# Side-chain edits to a minibinder against a DUF6398 domain-containing protein

Target, a DUF6398 domain-containing protein from Pseudomonadota (possibly a single domain of it): MKPTVRGERVPAAMQDRYDEIIALTDAFCAQHLTDEYRDLCRRLVATLCRKRPSPLVTGPARSWACGVAYAIGRVNFLFDKSQKPHMRADALCQHFGLSAQTGSAAQDQF

Starting design, a 68-residue minibinder: QLYFLGELDLDEEGQKEKLKKQIEEIAEKFGGENDIVKHIVEGLIDPIPNKSVRKYLRKPFKKIFEKQ

Computed backbone of the complex, before any changes:
Amino acid sequence: MKPTVRGERVPAAMQDRYDEIIALTDAFCAQHLTDEYRDLCRRLVATLCRKRPSPLVTGPARSWACGVAYAIGRVNFLFDKSQKPHMRADALCQHFGLSAQTGSAAQDQF
Amino acid sequence: QLYFLGELDLDEEGQKEKLKKQIEEIAEKFGGENDIVKHIVEGLIDPIPNKSVRKYLRKPFKKIFEKQ
């Protein structure tokens, strides 16, 4: 029997919100990235769900999903064109429909 | 692919510095103006078990973590 991954456990009150946000990051990673990226995004969302209070209770799910995907990508060098997989930061934020200041301000290329 | 989970050997001088640089780029672009980004960066750092590594990585974000 495989134990539940501790990094993906969330409080029961947050389960619906967790499911809502990871539906967005799961779809993004399936379309553009990998299962490994999907699992990293899920772990970060779960970590945020476990905060007291959780910041995830408010705000658009797609803003959170974009920020999560961006942060996981950044620390794994997704935006470096020599990486596999690779994508541009602006394309990542466009997937989630964000071009203003929430997650999208992070996509400004130098 | 490299994870940011705290079980990496982060007392290697090159790896800790590379991670700090990536976190700094997140903060420099967006951290002071966006509560979403602040919370996400905290979520990346908080699971790291080594307190000295957490403190090192939090240096560029102290304004974000305390208040905007």
């Amino acid at each position: 029997m495989k134990p539940t991954v501790r990094g993906e456990r969330v409080p029961a009150a947050m389960q619906d919100r967790y499911d809502e946000i990871i539906a967005l990051t799961d779809a993004f990673c399936a379309q553009h990235l990998t299962d490994e990226y999907r699992d990293l995004c899920r772990r970060l969302v779960a970590t945020l769900c476990r905060k007291r209070p959780s910041p995830l209770v408010t705000g658009p799910a797609r803003s959170w999903a974009c920020g999560v995907a961006y942060a996981i990508g950044r620390v794994n060098f997704l935006f470096d064109k020599s990486q596999k997989p690779h994508m541009r930061a602006d394309a990542l934020c466009q997937h989630f429909g964000l071009s203003a200041q929430t997650g999208s301000a992070a996509q400004d290329q130098f | 692919q490299l994870y940011f989970l705290g079980e990496l050997d982060l007392d290697e001088e090159g790896q800790k510095e590379k991670l700090k640089k990536q976190i700094e780029e997140i903060a420099e672009k967006f951290g002071g103006e966006n509560d979403i980004v602040k919370h996400i960066v905290e979520g990346l750092i908080d699971p790291i078990p080594n307190k000295s590594v957490r403190k090192y990585l939090r240096k560029p974000f102290k304004k974000i973590f305390e208040k905007q």

The site was largely helical, with a hydrophobic surface flanked by the target's positively charged K51 and R74. Binder helix 1 lay against target Y70, A71, R74, V75 and F77, while helix 2 covered target L44, P55, S63, W64, G67 and V68. Binder E25 and E42 formed salt bridges with target R74 and K51, respectively.

All structures and binding outcomes described here were computed, and none was measured. Each trial was compared with the template, the best design up to that point.

## Trial 1: E25K/K29E/I40P

E25K/K29E/I40P sharply decreased predicted affinity, and the variant could not be placed reliably. Binder I40 had rested on target W64, G67 and V68, and E25 had paired with target R74, whereas binder K29 had no stable partner. Proline may have disrupted helix 2 and lysine may have repelled R74, but their effects were not separated.

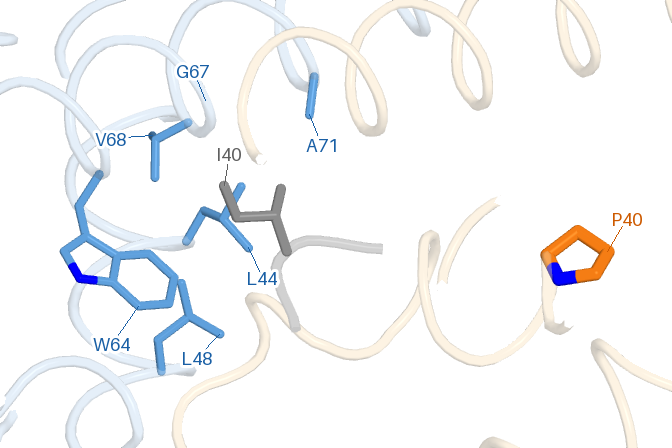
I40P overlaid on the earlier pose, with the old side chain gray, the new one orange and target residues, including W64, G67 and V68, blue. Here and below, any dashes link polar atoms that lie close in one sampled model; some don't hold up in repeat predictions, and the text doesn't count them.

## Trial 2: I36H/H39Y/G43T

I36H/H39Y/G43T was expected to hurt badly and gave no dependable pose. Binder I36 and H39 had both touched target W64, with H39 also hydrogen-bonding to target K51. A more polar residue at 36, a larger ring at 39 or added bulk at 43 could each have disturbed the fit.

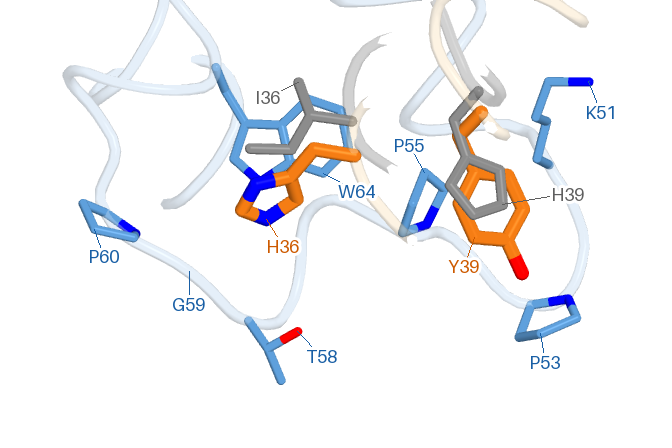
H39Y and I36H near target K51, P55 and W64.

## Trial 3: Y3H/I26M/G43M

Y3H/I26M/G43M was predicted to be very harmful, again leaving the pose uncertain. Binder I26 had sat against target Y70, A71 and R74, while binder Y3 and G43 had only grazed the surface. Both variants that enlarged G43 fared poorly, perhaps for lack of room, although neither isolated that edit.

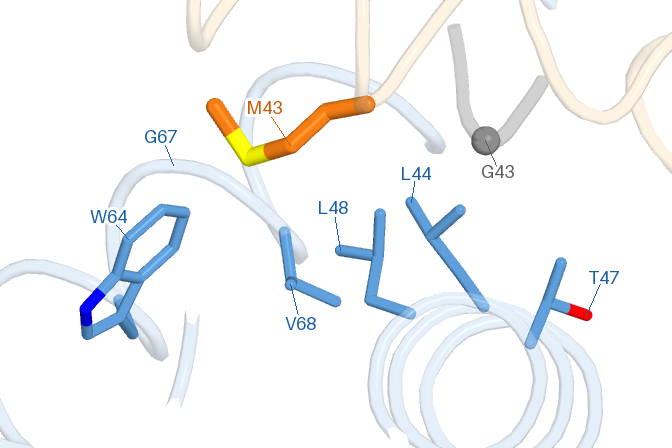
G43M near target L44, T47 and L48.

## Trial 4: I40L

I40L left predicted affinity about the same and was not retained. Leucine kept contact with target G67 and V68 but not W64. The binder also lost its E25 salt bridge and the contact of I36 with target S63. Gains elsewhere may have compensated, as binder L5 and L44 reached target V75 and binder K29 reached target Y70.

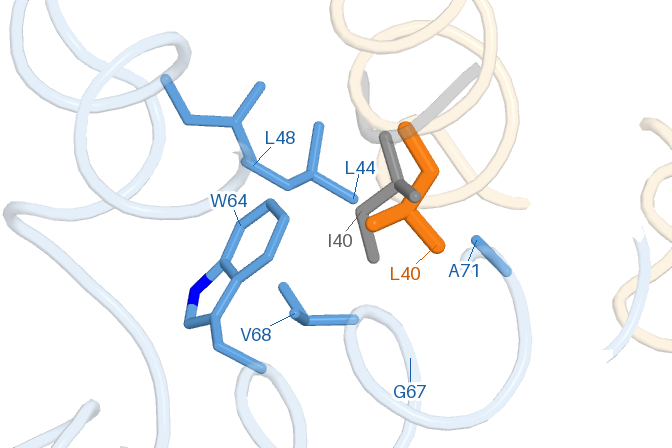
I40L beside target W64, G67 and V68.

## Trial 5: L5M

L5M was predicted to be harmless but offered no advantage, so the template stood. Neither side chain at this binder loop position engaged the target steadily, consistent with a neutral exchange.

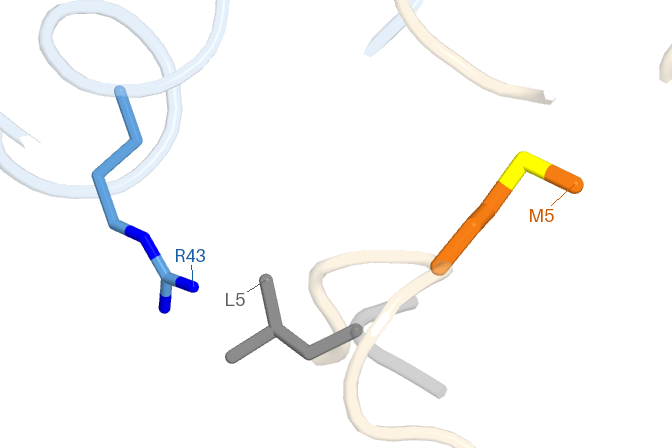
L5M with target R43.

## Trial 6: Q22D

Q22D made little difference to predicted affinity and was set aside. In helix 1, binder Q22 had touched target R74, V75 and F77, and the shorter aspartate no longer reached F77. Its negative charge near R74 may have offset that loss, although no new salt bridge appeared.

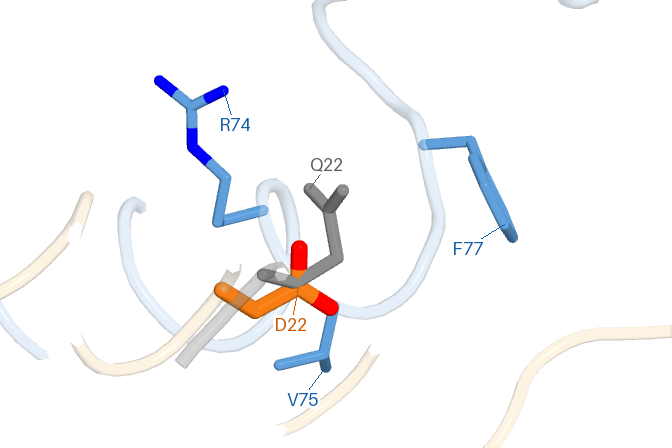
Q22D beside target R74, V75 and F77.

## Trial 7: E33K

With E33K, predicted affinity increased, and the variant became the template. Neither residue at this binder loop position had a lasting target contact, so direct contacts did not explain the gain. Binder V37 newly met target F110, which suggested an indirect adjustment.

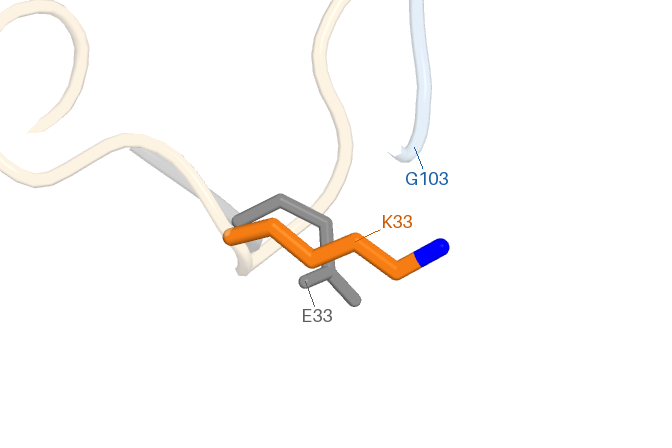
E33K with target G103.

## Trial 8: F30I

F30I was expected to reduce affinity and was dropped. The ring of binder F30, in helix 1, had spanned target Y70, A100 and F110, whereas isoleucine reached only F110. The smaller, branched side chain probably covered this aromatic patch less well.

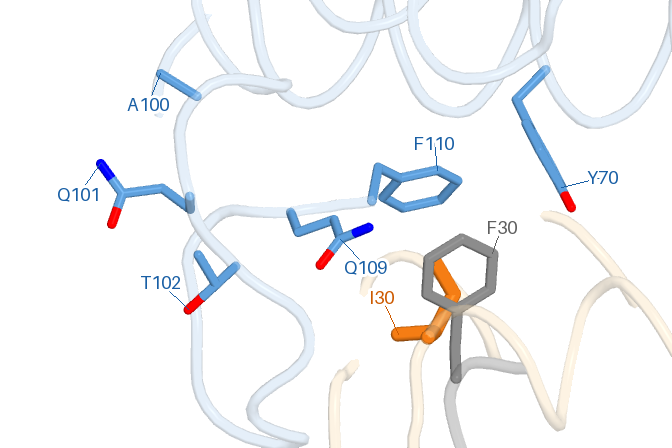
F30I near target Y70, A100 and F110.

## Trial 9: Q22M

Q22M lowered predicted affinity. Methionine stayed on target V75 and F77 but left R74, and binder L19 lost target V75. New contacts from binder F4 and L44 did not make up the difference. Given the tolerance for aspartate, a neutral polar or acidic group seemed better suited beside target R74.

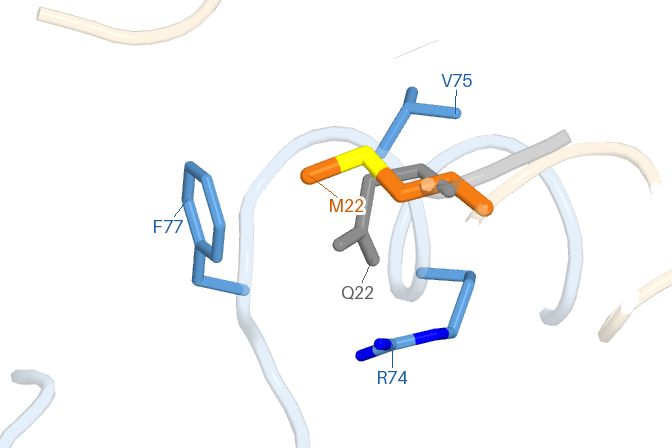
Q22M beside target R74, V75 and F77.

## Trial 10: I26D

I26D was predicted to be severely harmful, and no reliable complex emerged. The binder's isoleucine had nestled against target Y70, A71 and R74. Aspartate probably removed hydrophobic packing and introduced a charge that was costly to bury, even near an arginine.

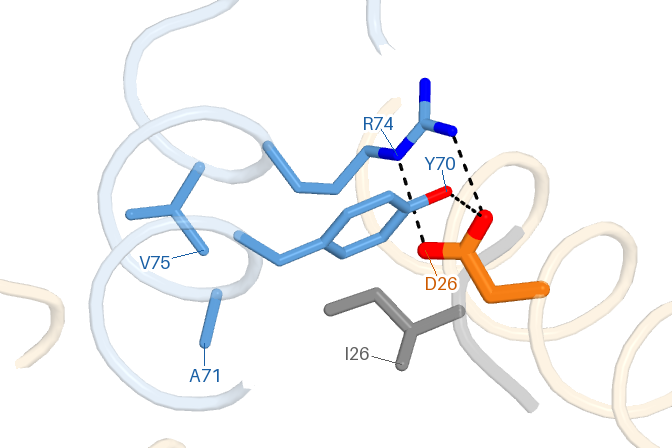
I26D near target Y70, A71 and R74.

## Trial 11: Q1Y

Q1Y was expected to hurt and was not kept. The binder's N-terminal glutamine had only brushed target E36, and tyrosine found no consistent partner. So small a contact change did not account for the result.

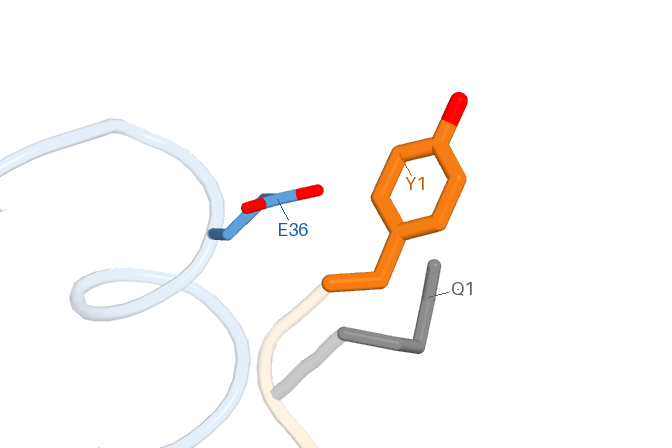
Q1Y with target E36.

## Trial 12: G6Y

G6Y was expected to enhance affinity and joined E33K in the template. Glycine in this binder loop had made no stable contact, but tyrosine lay against target R43. Binder F4 also gained target L40, while binder I26 lost target Y70. Aromatic rings pack well against arginine, and this pairing may have helped settle the loop.

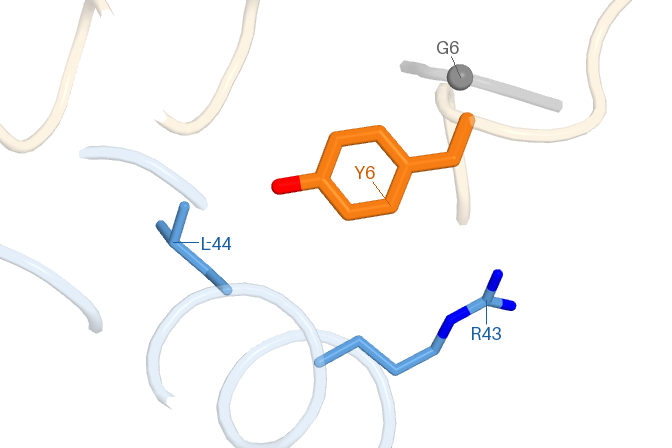
G6Y near target R43 and L44.

## Trial 13: Q1S/L5G/Q22K

Q1S/L5G/Q22K caused a large decrease in predicted affinity. Binder K22 brought a positive charge close to target R74, and glycine removed the contact that binder L5 made with target V75 in this template. The backbone hydrogen bond from binder Y3 to target N76 also disappeared. Repulsion and a looser loop were both plausible causes.

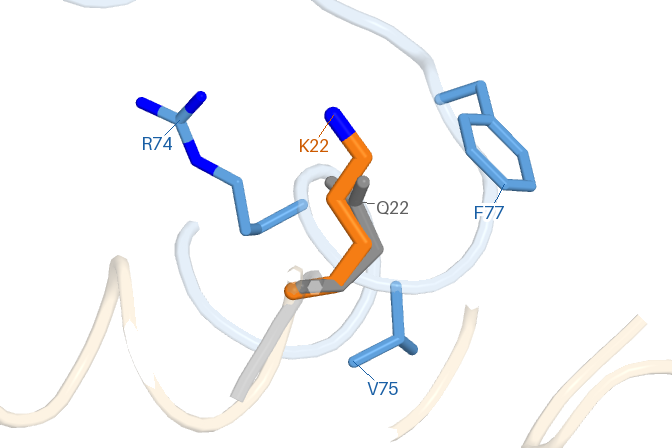
Q22K beside target R74, V75 and F77.

## Trial 14: Y3R/E25K/N34T

Y3R/E25K/N34T was expected to reduce affinity greatly. Binder R3 lacked the backbone hydrogen bond to target N76, and E25K replaced the salt bridge to target R74 with neighbouring like charges. Binder position 34 had no steady contact before or after. Either lost interaction could have mattered.

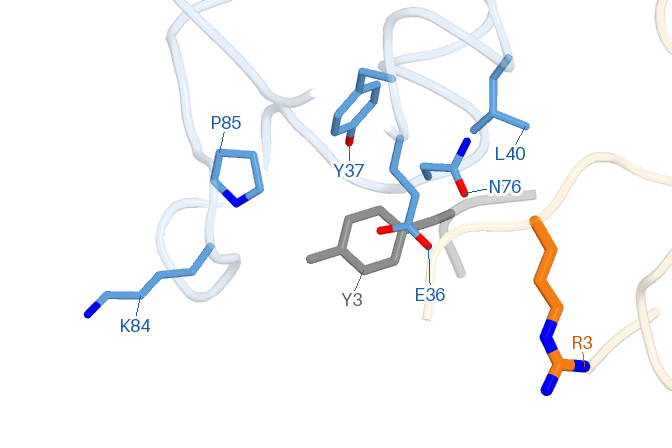
Y3R near target L40 and N76.

## Trial 15: Q22K

Q22K alone was predicted to be strongly harmful. Lysine preserved the contacts with target R74, V75 and F77, which pointed to repulsion from R74 rather than lost packing. This edit could have sufficed for the decrease in trial 13, although its companions were not thereby shown to be harmless.

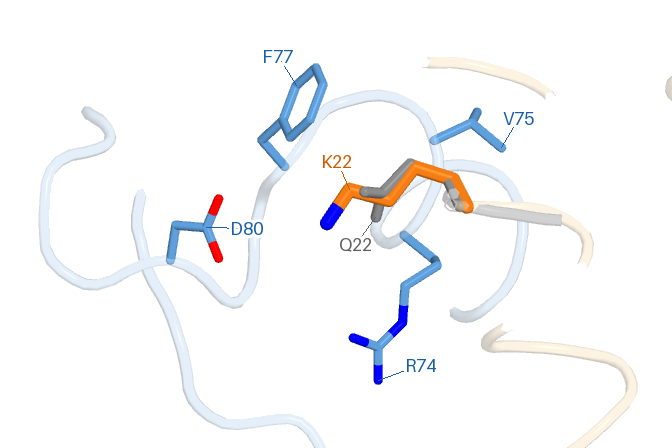
Q22K with target R74, V75, F77 and D80.

## Trial 16: K29F

After K29F, predicted affinity fell steeply. Binder K29, in helix 1, had only skimmed target Y70, whereas phenylalanine engaged target Y70, A89, C93 and A100. However, binder F4, Y6 and P47 lost their contacts with target L40, R43 and T47, respectively. Better local packing apparently came at a cost elsewhere.

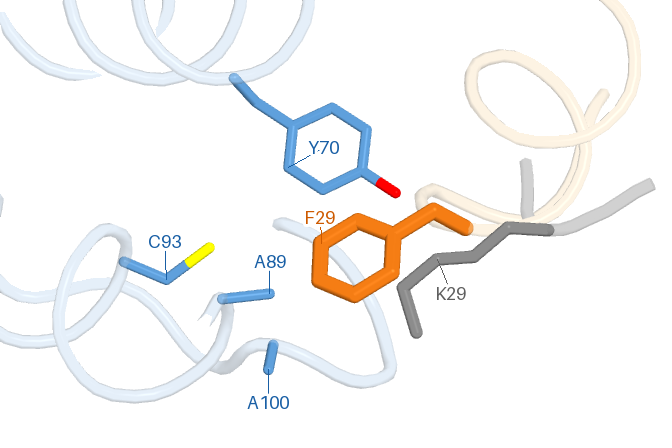
K29F near target Y70, A89, C93 and A100.

## Trial 17: Y3F

Y3F was expected to hurt substantially, and the template was unchanged. Removing the hydroxyl from this binder loop residue preserved its backbone hydrogen bond to target N76. The contacts offered no explanation for the decrease.

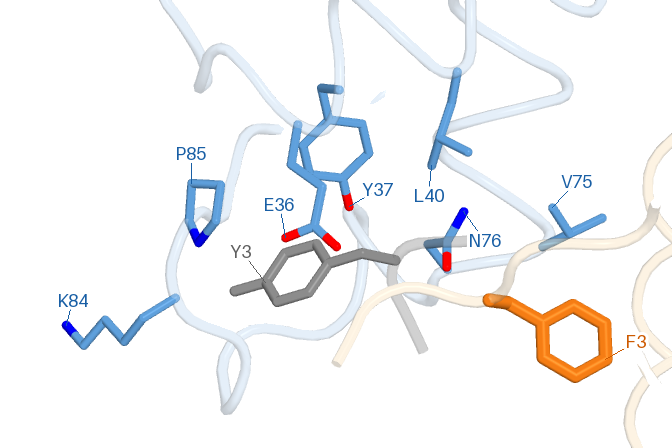
Y3F near target Y37, L40 and N76.

## Trial 18: Y3F/K18F/K29F

Y3F/K18F/K29F was predicted to be helpful and became the template. The pose shifted, and binder F3 now lay against target R43, L44 and I72 while keeping its backbone hydrogen bond to N76. In helix 1, binder F18 touched target F77 as lysine had, and binder F29 met target Y70, A89, C93 and T102. Binder L2 gained a backbone hydrogen bond to target R43, which binder Y6 left, and binder F4 moved from target L40 to V75.

Y3F and K29F had each been very harmful alone in the predictions, so the shifted pose may have allowed the rings to fit together. K18F was never tested alone, and the gain could be assigned only to the combination.

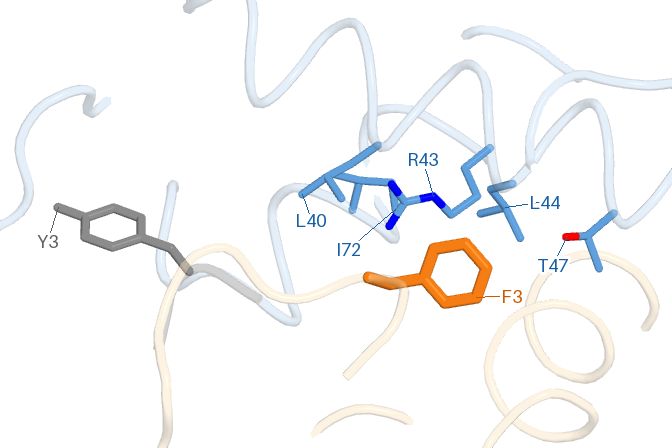
Y3F, with the old binder overlaid on the new pose, near target R43, L44 and I72.

## The resulting design: Y3F/G6Y/K18F/K29F/E33K

The best design came from trial 18 and included the edits retained from trials 7 and 12. Its predicted affinity was far higher than that of the starting design, and its interface was modelled with confidence.

Final sequence: QLFFLYELDLDEEGQKEFLKKQIEEIAEFFGGKNDIVKHIVEGLIDPIPNKSVRKYLRKPFKKIFEKQ

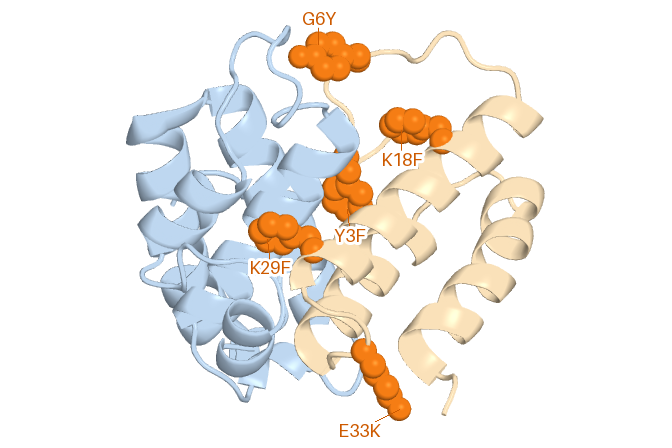
The whole final complex, with the target pale blue, the binder pale orange and side chains that differ from the start as orange spheres.

## What the predictions favored

The predictions favored a hydrophobic centre, with binder I26 on target Y70, A71 and R74, and an aromatic ring at binder 30 on target Y70 and F110. Isoleucine or leucine suited binder 40, over target G67 and V68. The best design also kept binder I36 and H39 against target W64, and polar bonds from binder H39 and E42 to target K51, although these were not tested individually.

Beside target R74, the predictions favored glutamine or aspartate at binder 22, and glutamate remained at 25. In the binder's loops, they favored tyrosine at 6 and, for unclear reasons, lysine at 33. The hydrophobic stretch at binder 2 to 5 added packing and backbone hydrogen bonds to target R43 and N76. Phenylalanines at binder 3, 18 and 29 were favored as a set.

The predictions argued against lysine or methionine at binder 22, aspartate at 26, isoleucine at 30, tyrosine at 1, and Y3F or K29F alone. Lysine at 25, proline at 40 and larger residues at 43 were also suspect, though seen only alongside other edits. Added hydrophobic contact appeared to raise predicted affinity only when the rest of the interface could accommodate it.